# An antibody Fv against a Streptomyces phosphopantetheine-binding protein

An arginine projects from a helix in the middle of this site, with a second arginine one turn along and an acidic helix alongside. The target is a phosphopantetheine-binding protein from Streptomyces, possibly a single domain of it. All structures and binding effects described here are model predictions, not experimental findings.

Target sequence: MPRALDTASLEQAVAEIWCDILDLPVTKPSEDFMASGGDSIQLLRLISRVKSEFGTELSLVEFLKEPTVESVVAAIAAQS

Starting Fv: VH: EVKLEESGGGLVQPGGSMKLSCAASGFTFSNYEMDWVRQSPEKGLEWVAEIFSESLGGAIHYAESVKGRFTVSRDDSKSSVYLQMNSLRAEDTGIYYCSGDERHYWGQGTLVTVSA VL: QVVLTQSPGIMSASPGEKVTITCSASSSGKLMYWFQQKPGTSPKLWIYSTSYLASGVPARFRGSGSGTSYSLTISRMEAEDAATYYCQQDSGSRITFGGGTKLEIK

Folding the sequences together gives this model.
Amino acid sequence: MPRALDTASLEQAVAEIWCDILDLPVTKPSEDFMASGGDSIQLLRLISRVKSEFGTELSLVEFLKEPTVESVVAAIAAQS
Amino acid sequence: EVKLEESGGGLVQPGGSMKLSCAASGFTFSNYEMDWVRQSPEKGLEWVAEIFSESLGGAIHYAESVKGRFTVSRDDSKSSVYLQMNSLRAEDTGIYYCSGDERHYWGQGTLVTVSA
Amino acid sequence: QVVLTQSPGIMSASPGEKVTITCSASSSGKLMYWFQQKPGTSPKLWIYSTSYLASGVPARFRGSGSGTSYSLTISRMEAEDAATYYCQQDSGSRITFGGGTKLEIK
Repeated sequence: MPRALDTASLEQAVAEIWCDILDLPVTKPSEDFMASGGDSIQLLRLISRVKSEFGTELSLVEFLKEPTVESVVAAIAAQS
Repeated sequence: EVKLEESGGGLVQPGGSMKLSCAASGFTFSNYEMDWVRQSPEKGLEWVAEIFSESLGGAIHYAESVKGRFTVSRDDSKSSVYLQMNSLRAEDTGIYYCSGDERHYWGQGTLVTVSA
Repeated sequence: QVVLTQSPGIMSASPGEKVTITCSASSSGKLMYWFQQKPGTSPKLWIYSTSYLASGVPARFRGSGSGTSYSLTISRMEAEDAATYYCQQDSGSRITFGGGTKLEIK
């Protein structure tokens, strides 16, 4: 079940998942998933792992409008 | 209690076909990503395919070793996931597990033997 | 694609010994997952996101990672810990498992 949700820890946790999926050493919270080299399957994987780890369901349509670490963090915070 | 139960395994000749089923209970099935993972003495655990949740359009992704031969599907009204296996090879022999929620839940497995 | 290499393949430990099982990834920065499997049963998620214990896992287990090297550690071996342990990673495009480490009790 979900990890504790302090904001700084949450941003770090989401960034770790993001970088793991994209095979990147680091990311800025505002970087676009597709611009970072992400493909559609990796994007779906991100959404699925966020649900599994945090219990948060990201809307695919809404997430695609701004597919960033910041947007994921905001969604988790809003649904907590 | 979450429960996953595979069925449909057995003996099949090379080149043959077989369909596996996995019945799920104890959770809202349509909300969860599901996987097929197989296990053999030679290769250990090997991911086969995934099918994403209904909210992600039930999108599908396959391991390269099975792409074009295997088809995964889900029927959310029956809380079931399926694996249609065609053009079977000896190297497809193994125990096939149904798994869900990013491999948090596992069934007991069903044995598939492709006789050489 | 990320290749996971586990070592050792087989090991034995006496009750109370510290045990370390290693999983080497072909790239850095992974989140590592560990599964425990006993004969005749399916794998069970044991450690997720490198360092978090799954529900019900004894506190003597620890997961860690540095660079390309990831470890599952048991601070004090118990007889019930004898099992095969698999590491697993998921880059979104590919899910791969290590070859397993069979841990036996002496």

Numbering runs sequentially along each chain, without an antibody numbering scheme. Binder residues are marked VH or VL, and unmarked residues belong to the target. Each mutant is built on and compared with the current lead, initially the starting Fv.

## 1. VH position 55

Leucine in place of VH Ser55, in CDR-H2, leaves expected binding about the same. The serine hydrogen-bonds to Glu57, which leucine only grazes, so that bond seems to contribute little. Serine stays.

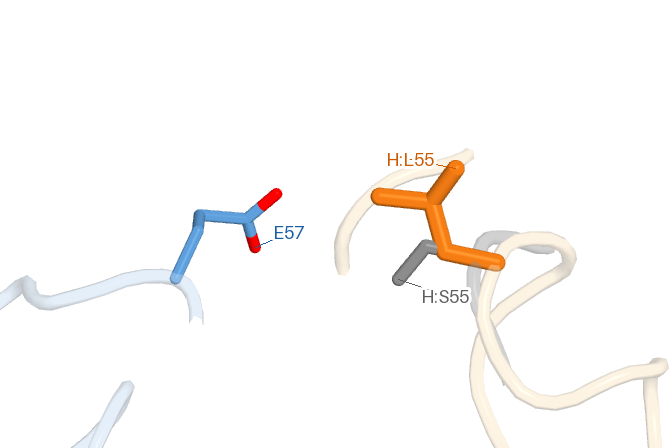
Leucine in place of VH Ser55 near Glu57, with the old side chain gray, the new one orange and target residues blue. These views use one predicted model apiece and draw its polar contacts as dashes; the discussion ignores those that don't recur across predictions.

## 2. VH position 52

With arginine in place of VH Phe52, in CDR-H2, the mutant is expected to be a much weaker binder. The phenyl ring lies against Leu44, Arg45 and Ser48, whereas the mutant cannot be placed reliably on the target. Losing that nonpolar cover and bringing positive charge toward Arg45 are both plausible causes.

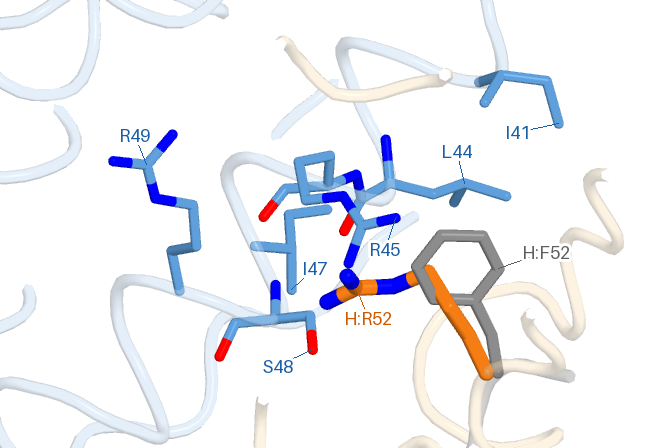
Arginine in place of VH Phe52, overlaid on the lead's pose near Leu44, Arg45 and Ser48.

## 3. VH position 104 and VL position 90

Arginine in place of VH His104, together with isoleucine in place of VL Asp90, is expected to give a stronger binder, and this mutant becomes the current lead. In CDR-H3, histidine hardly reaches Ser52, while the longer arginine hydrogen-bonds to both its side chain and backbone. In CDR-L3, isoleucine still rests against Arg45, but the salt bridge to it is gone, as is a bond from the binder's backbone to Arg49. Neither substitution can be credited alone.

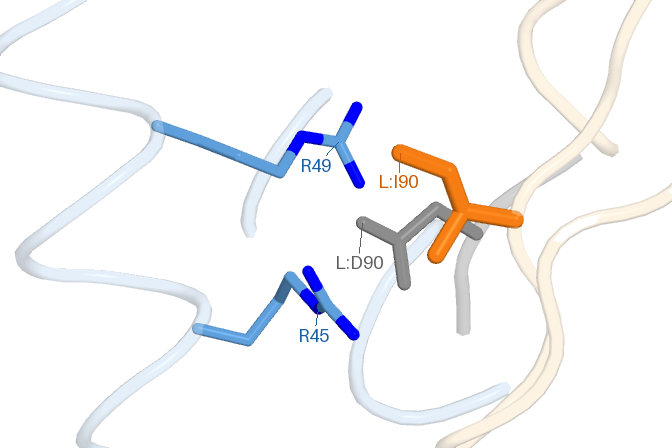
Isoleucine in place of VL Asp90, with Arg45 and Arg49.

## 4. VH position 102

A far weaker binder is expected from glutamine in place of VH Glu102, in CDR-H3. Glutamate forms a salt bridge with Arg45, hydrogen-bonds to Ser48 and lies against Ser48, Arg49 and Ser52. Glutamine bonds to the Ser48 backbone instead, losing the salt bridge and the Ser52 contact. Since the two side chains are nearly the same shape, the missing charge is the likely cause.

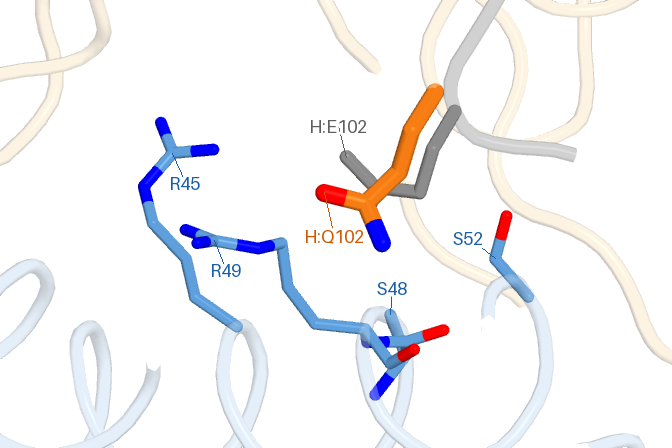
Glutamine in place of VH Glu102, with Arg45, Ser48, Arg49 and Ser52.

## 5. VL position 55

Glycine in place of VL Ser55, in CDR-L2, makes no real difference to predicted binding. Serine only brushes Met1 and glycine has no lasting contact, which suggests a peripheral position. The current lead stands.

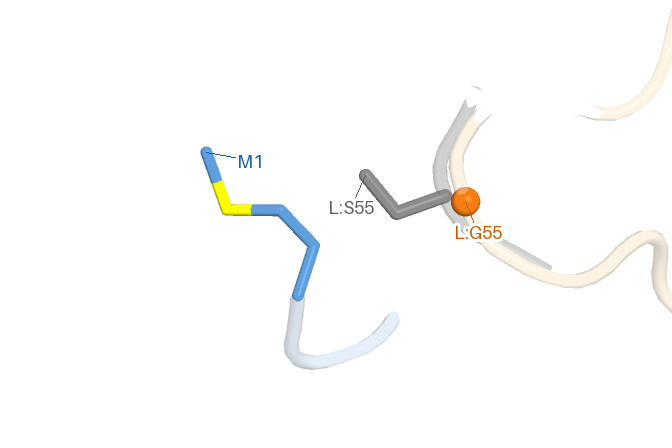
Glycine in place of VL Ser55, with Met1.

## 6. VH position 101

The mutant with serine in place of VH Asp101, in CDR-H3, is expected to be a weaker binder. Aspartate sits against Ser52 and hydrogen-bonds to it through both side chain and backbone. Serine keeps only the side-chain bond, and VH Arg104 also loses its bond to the Ser52 side chain. Aspartate may help organize this small polar network.

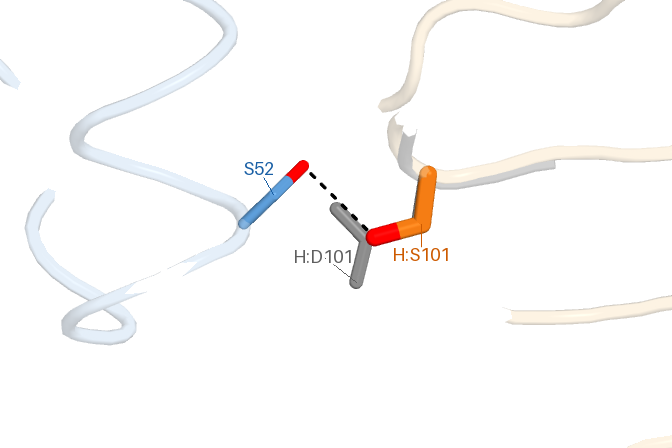
Serine in place of VH Asp101, with Ser52.

## 7. VL position 29

Isoleucine in place of VL Gly29, in CDR-L1, is expected to make a stronger binder and is carried forward. Both residues merely skim Asp20, so direct contact does not explain the gain.

The changes lie elsewhere. VL Lys30 gives up its salt bridge with Asp20, bonds to it through the binder's backbone instead and settles against Cys19. VH His61 gains a hydrogen bond to Arg45, while VH Glu102 loses its salt bridge there. Replacing a flexible glycine may reshape the loop and shift how the Fv sits.

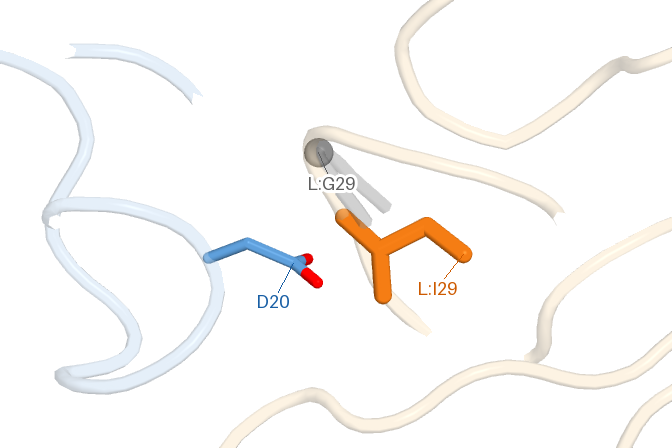
Isoleucine in place of VL Gly29, with Asp20.

## 8. VL position 90

With asparagine in place of VL Ile90, the mutant is expected to bind about as well as the current lead. Isoleucine now rests against Arg49, while asparagine makes only glancing contact with Arg49 and Asp20. That packing appears dispensable, though isoleucine is retained.

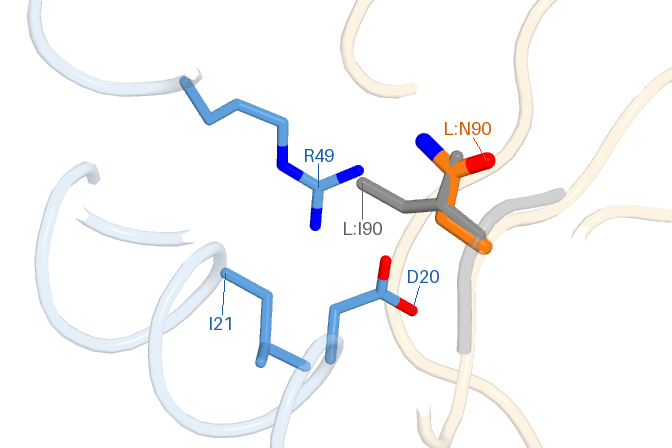
Asparagine in place of VL Ile90, with Asp20, Ile21 and Arg49.

## 9. VH position 32 and VL position 30

Combining isoleucine in place of VH Tyr32 with tryptophan in place of VL Lys30 leaves predicted binding essentially level, and neither is kept. In CDR-H1, tyrosine leans on Lys51, which isoleucine scarcely reaches. In CDR-L1, tryptophan covers Cys19, Asp20 and Pro25 as lysine does, extends to Glu16, and bonds to the backbone of Leu24 rather than Pro25. A loss and a gain could be cancelling, or both effects could be small.

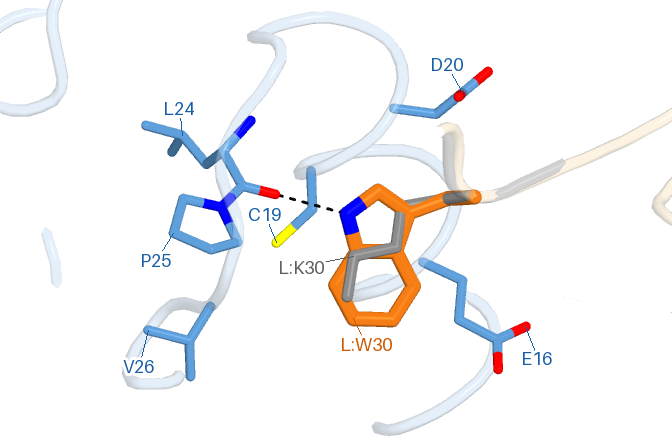
Tryptophan in place of VL Lys30, with Glu16, Cys19, Asp20, Leu24 and Pro25.

## 10. VH position 56

Isoleucine in place of VH Leu56, in CDR-H2, is expected to produce a much weaker binder. Leucine nestles against the hydrophobic pair Leu44 and Ile47, and the mutant has no dependable modelled pose. Isoleucine is similarly nonpolar but branches closer to the backbone, so the problem is probably one of shape.

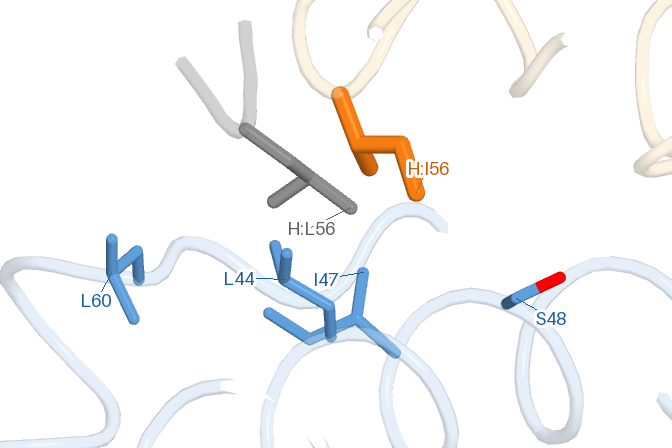
Isoleucine in place of VH Leu56, with Leu44, Ile47, Ser48 and Leu60.

## 11. VL position 90

Tryptophan in place of VL Ile90 is expected to weaken binding sharply. The indole contacts Arg49 as isoleucine does, but VH Glu102 no longer lies against that arginine. With asparagine tolerated here, the likeliest reading is that the bulky ring crowds the center of the interface.

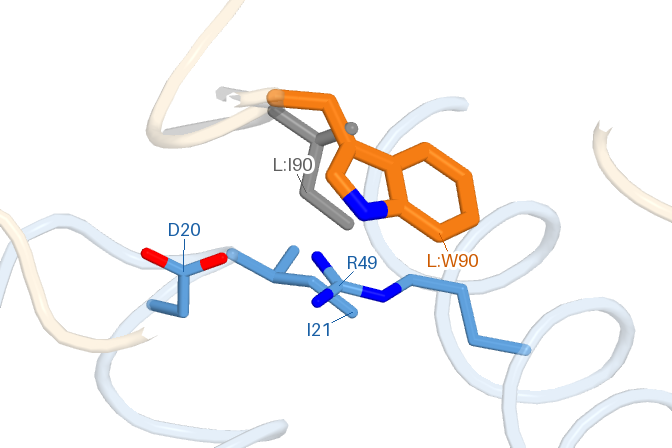
Tryptophan in place of VL Ile90, with Asp20, Ile21 and Arg49.

## 12. VH position 104

A weaker binder is expected with tyrosine in place of VH Arg104. The ring rests on Met1 and gives up arginine's hydrogen bonds to Ser52. Farther away, VL Gly92 loses its backbone bonds to Asp20 and Ile21. The position seems better served by a long, flexible hydrogen-bond donor than by an aromatic ring.

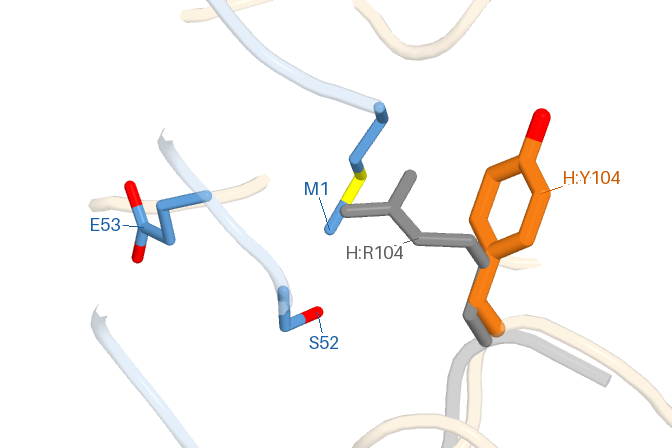
Tyrosine in place of VH Arg104, with Met1, Ser52 and Glu53.

## 13. VL positions 49 and 91

Glutamine in place of VL Ser49, paired with lysine in place of VL Ser91, is expected to yield a far weaker binder. In CDR-L2, glutamine keeps serine's hydrogen bond to Glu53 and adds one to Arg3. In CDR-L3, lysine trades a bond to the Asp20 backbone for a salt bridge with Asp23. Meanwhile, VL Leu31 loses its packing against Asp20 and VL Tyr48 against Glu53. The longer side chains may disturb a close fit, but their effects cannot be separated.

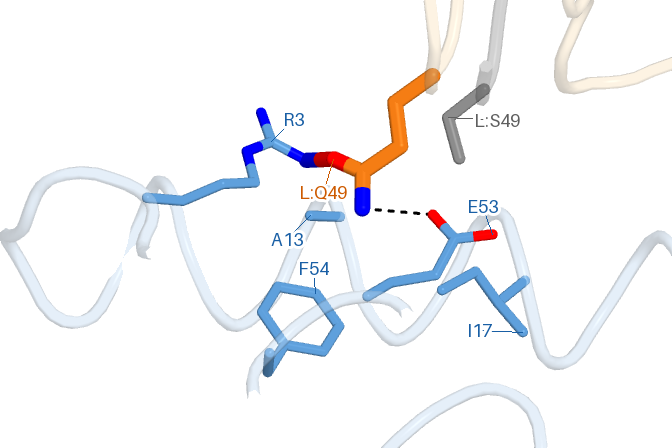
Glutamine in place of VL Ser49, with Arg3, Ile17 and Glu53.

## 14. VL position 30

With tyrosine in place of VL Lys30, the mutant is expected to be a stronger binder and takes over as the current lead. Tyrosine preserves the contacts with Cys19, Asp20 and Pro25, including the bond to the Pro25 backbone, and also reaches Glu16. Elsewhere, VH His61 gains contact with Ile41, and VL Ser93 and VL Ile95 with Arg45.

A ring with a polar tip plausibly suits this junction of helix and loop. Tryptophan covers similar ground, but it was tested only alongside another substitution.

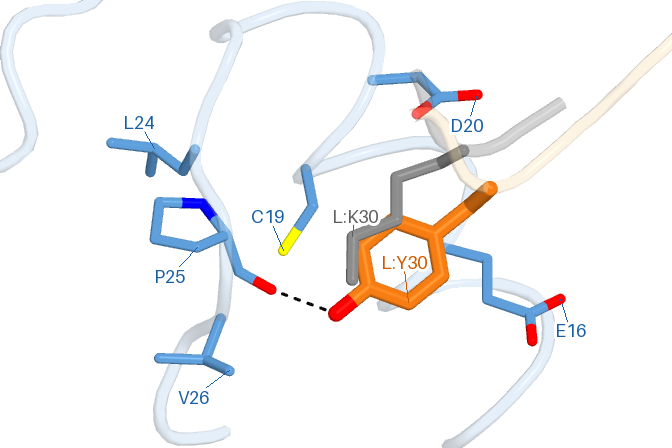
Tyrosine in place of VL Lys30, with Glu16, Cys19, Asp20 and Pro25.

## 15. VH position 102

Made in the current lead, glutamine in place of VH Glu102 is expected to give a much weaker binder. Glutamate's salt bridge is now with Arg49. Glutamine still touches Arg49 and bonds to the Arg45 backbone, but loses the charge pairing and the contacts with Ser48 and Ser52. Together with mutant 4, this points to a need for negative charge here, whichever arginine is the partner.

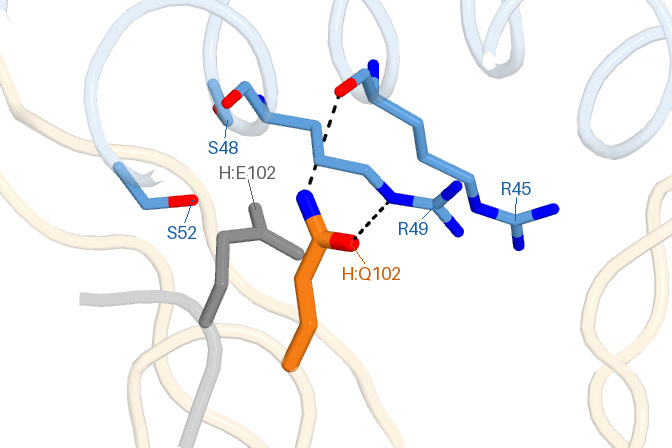
Glutamine in place of VH Glu102, with Arg45, Ser48, Arg49 and Ser52.

## 16. VL position 94

Expected binding barely moves with tyrosine in place of VL Arg94, in CDR-L3. Both side chains only graze Arg45, which probably explains why removing a like charge brings no benefit. Arginine remains.

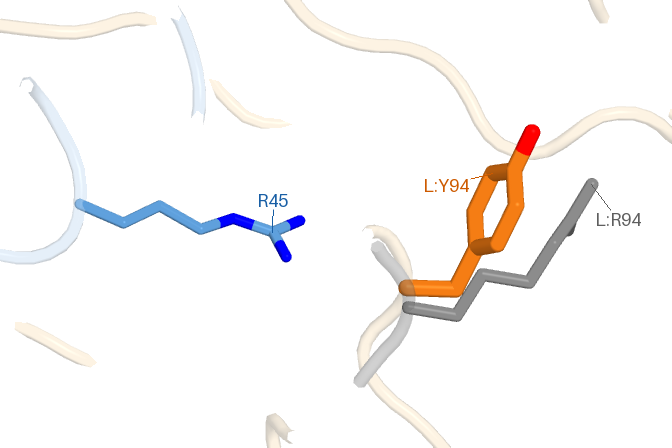
Tyrosine in place of VL Arg94, with Arg45.

## 17. VL positions 33 and 91

The mutant carrying arginine in place of VL Tyr33 and leucine in place of VL Ser91 is expected to be a far weaker binder. The CDR-L1 tyrosine lies against Arg49 and hydrogen-bonds to Glu53, and the CDR-L3 serine bonds to the Asp20 backbone. The mutant's placement is too uncertain to assign contacts. Arginine could repel Arg49, and leucine cannot make serine's bond, so either or both may be responsible.

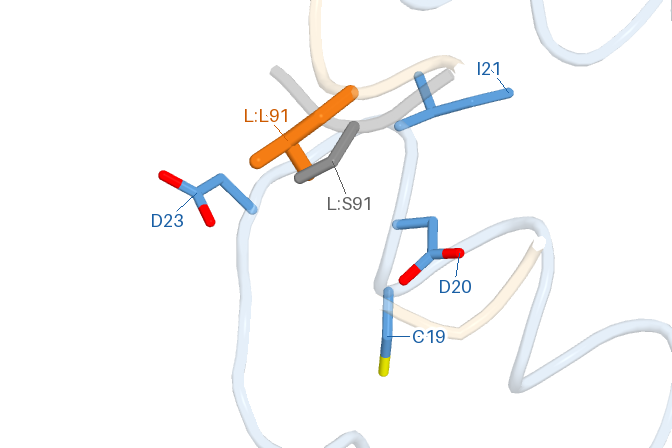
Leucine in place of VL Ser91, overlaid on the lead's pose near Cys19, Asp20, Ile21 and Asp23.

## 18. VH position 57

Leucine in place of VH Gly57, in CDR-H2, is expected to make a much weaker binder. Glycine has no persistent target contact. Leucine reaches Leu60, while VL Ile95 comes away from Arg45. These contacts hardly account for so large a drop; the loop may need a backbone conformation that glycine adopts more easily.

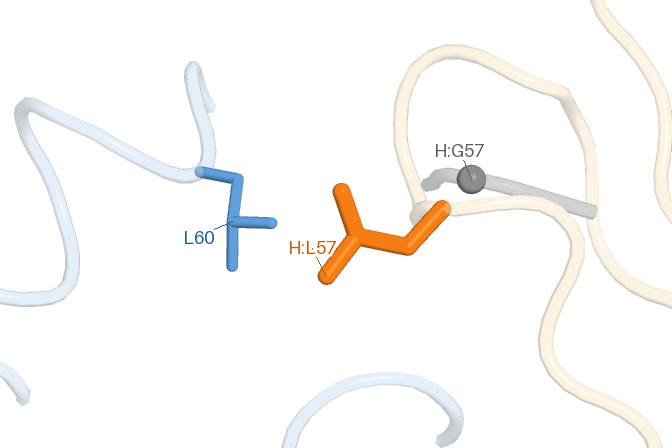
Leucine in place of VH Gly57, with Leu60.

## The resulting design

Mutant 14 is the best design overall and is expected to be a much stronger binder than the starting Fv, with a confidently predicted interface. It carries VH Arg104, VL Ile29, VL Tyr30 and VL Ile90.

Final Fv: VH: EVKLEESGGGLVQPGGSMKLSCAASGFTFSNYEMDWVRQSPEKGLEWVAEIFSESLGGAIHYAESVKGRFTVSRDDSKSSVYLQMNSLRAEDTGIYYCSGDERRYWGQGTLVTVSA VL: QVVLTQSPGIMSASPGEKVTITCSASSSIYLMYWFQQKPGTSPKLWIYSTSYLASGVPARFRGSGSGTSYSLTISRMEAEDAATYYCQQISGSRITFGGGTKLEIK

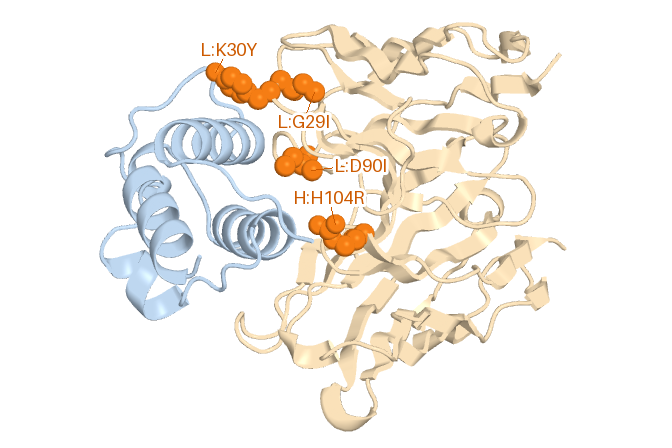
The whole final complex, with the target pale blue, the binder pale orange and the side chains that differ from the start as orange spheres.

## What this target wants

Along the helix bearing Arg45 and Arg49, the predictions favor a carboxylate at VH 102, an aromatic ring at VH 52 and leucine at VH 56 against Leu44 and Ile47. At Ser52, they favor hydrogen bonding from VH Asp101 and VH Arg104. VH Glu50 and VH His61 also engage Arg45, though neither was varied.

Around Asp20 and Pro25, the predictions favor tyrosine at VL 30, with isoleucine beside it at VL 29 probably acting indirectly. VL Tyr33, VL Ser49 and VL Ser91 are sensible to keep, although they were changed only in paired substitutions. VL 90 accepts a medium-sized side chain, polar or nonpolar, while VH 55, VL 55 and VL 94 each tolerate the substitution tried.

The predictions argue against neutralizing VH Glu102, putting arginine at VH 52, moving the side-chain branch at VH 56, or adding bulk at VH 57 or VL 90. An extra contact or salt bridge is a poor guide on its own, since several mutants gain one and are still expected to be weaker binders.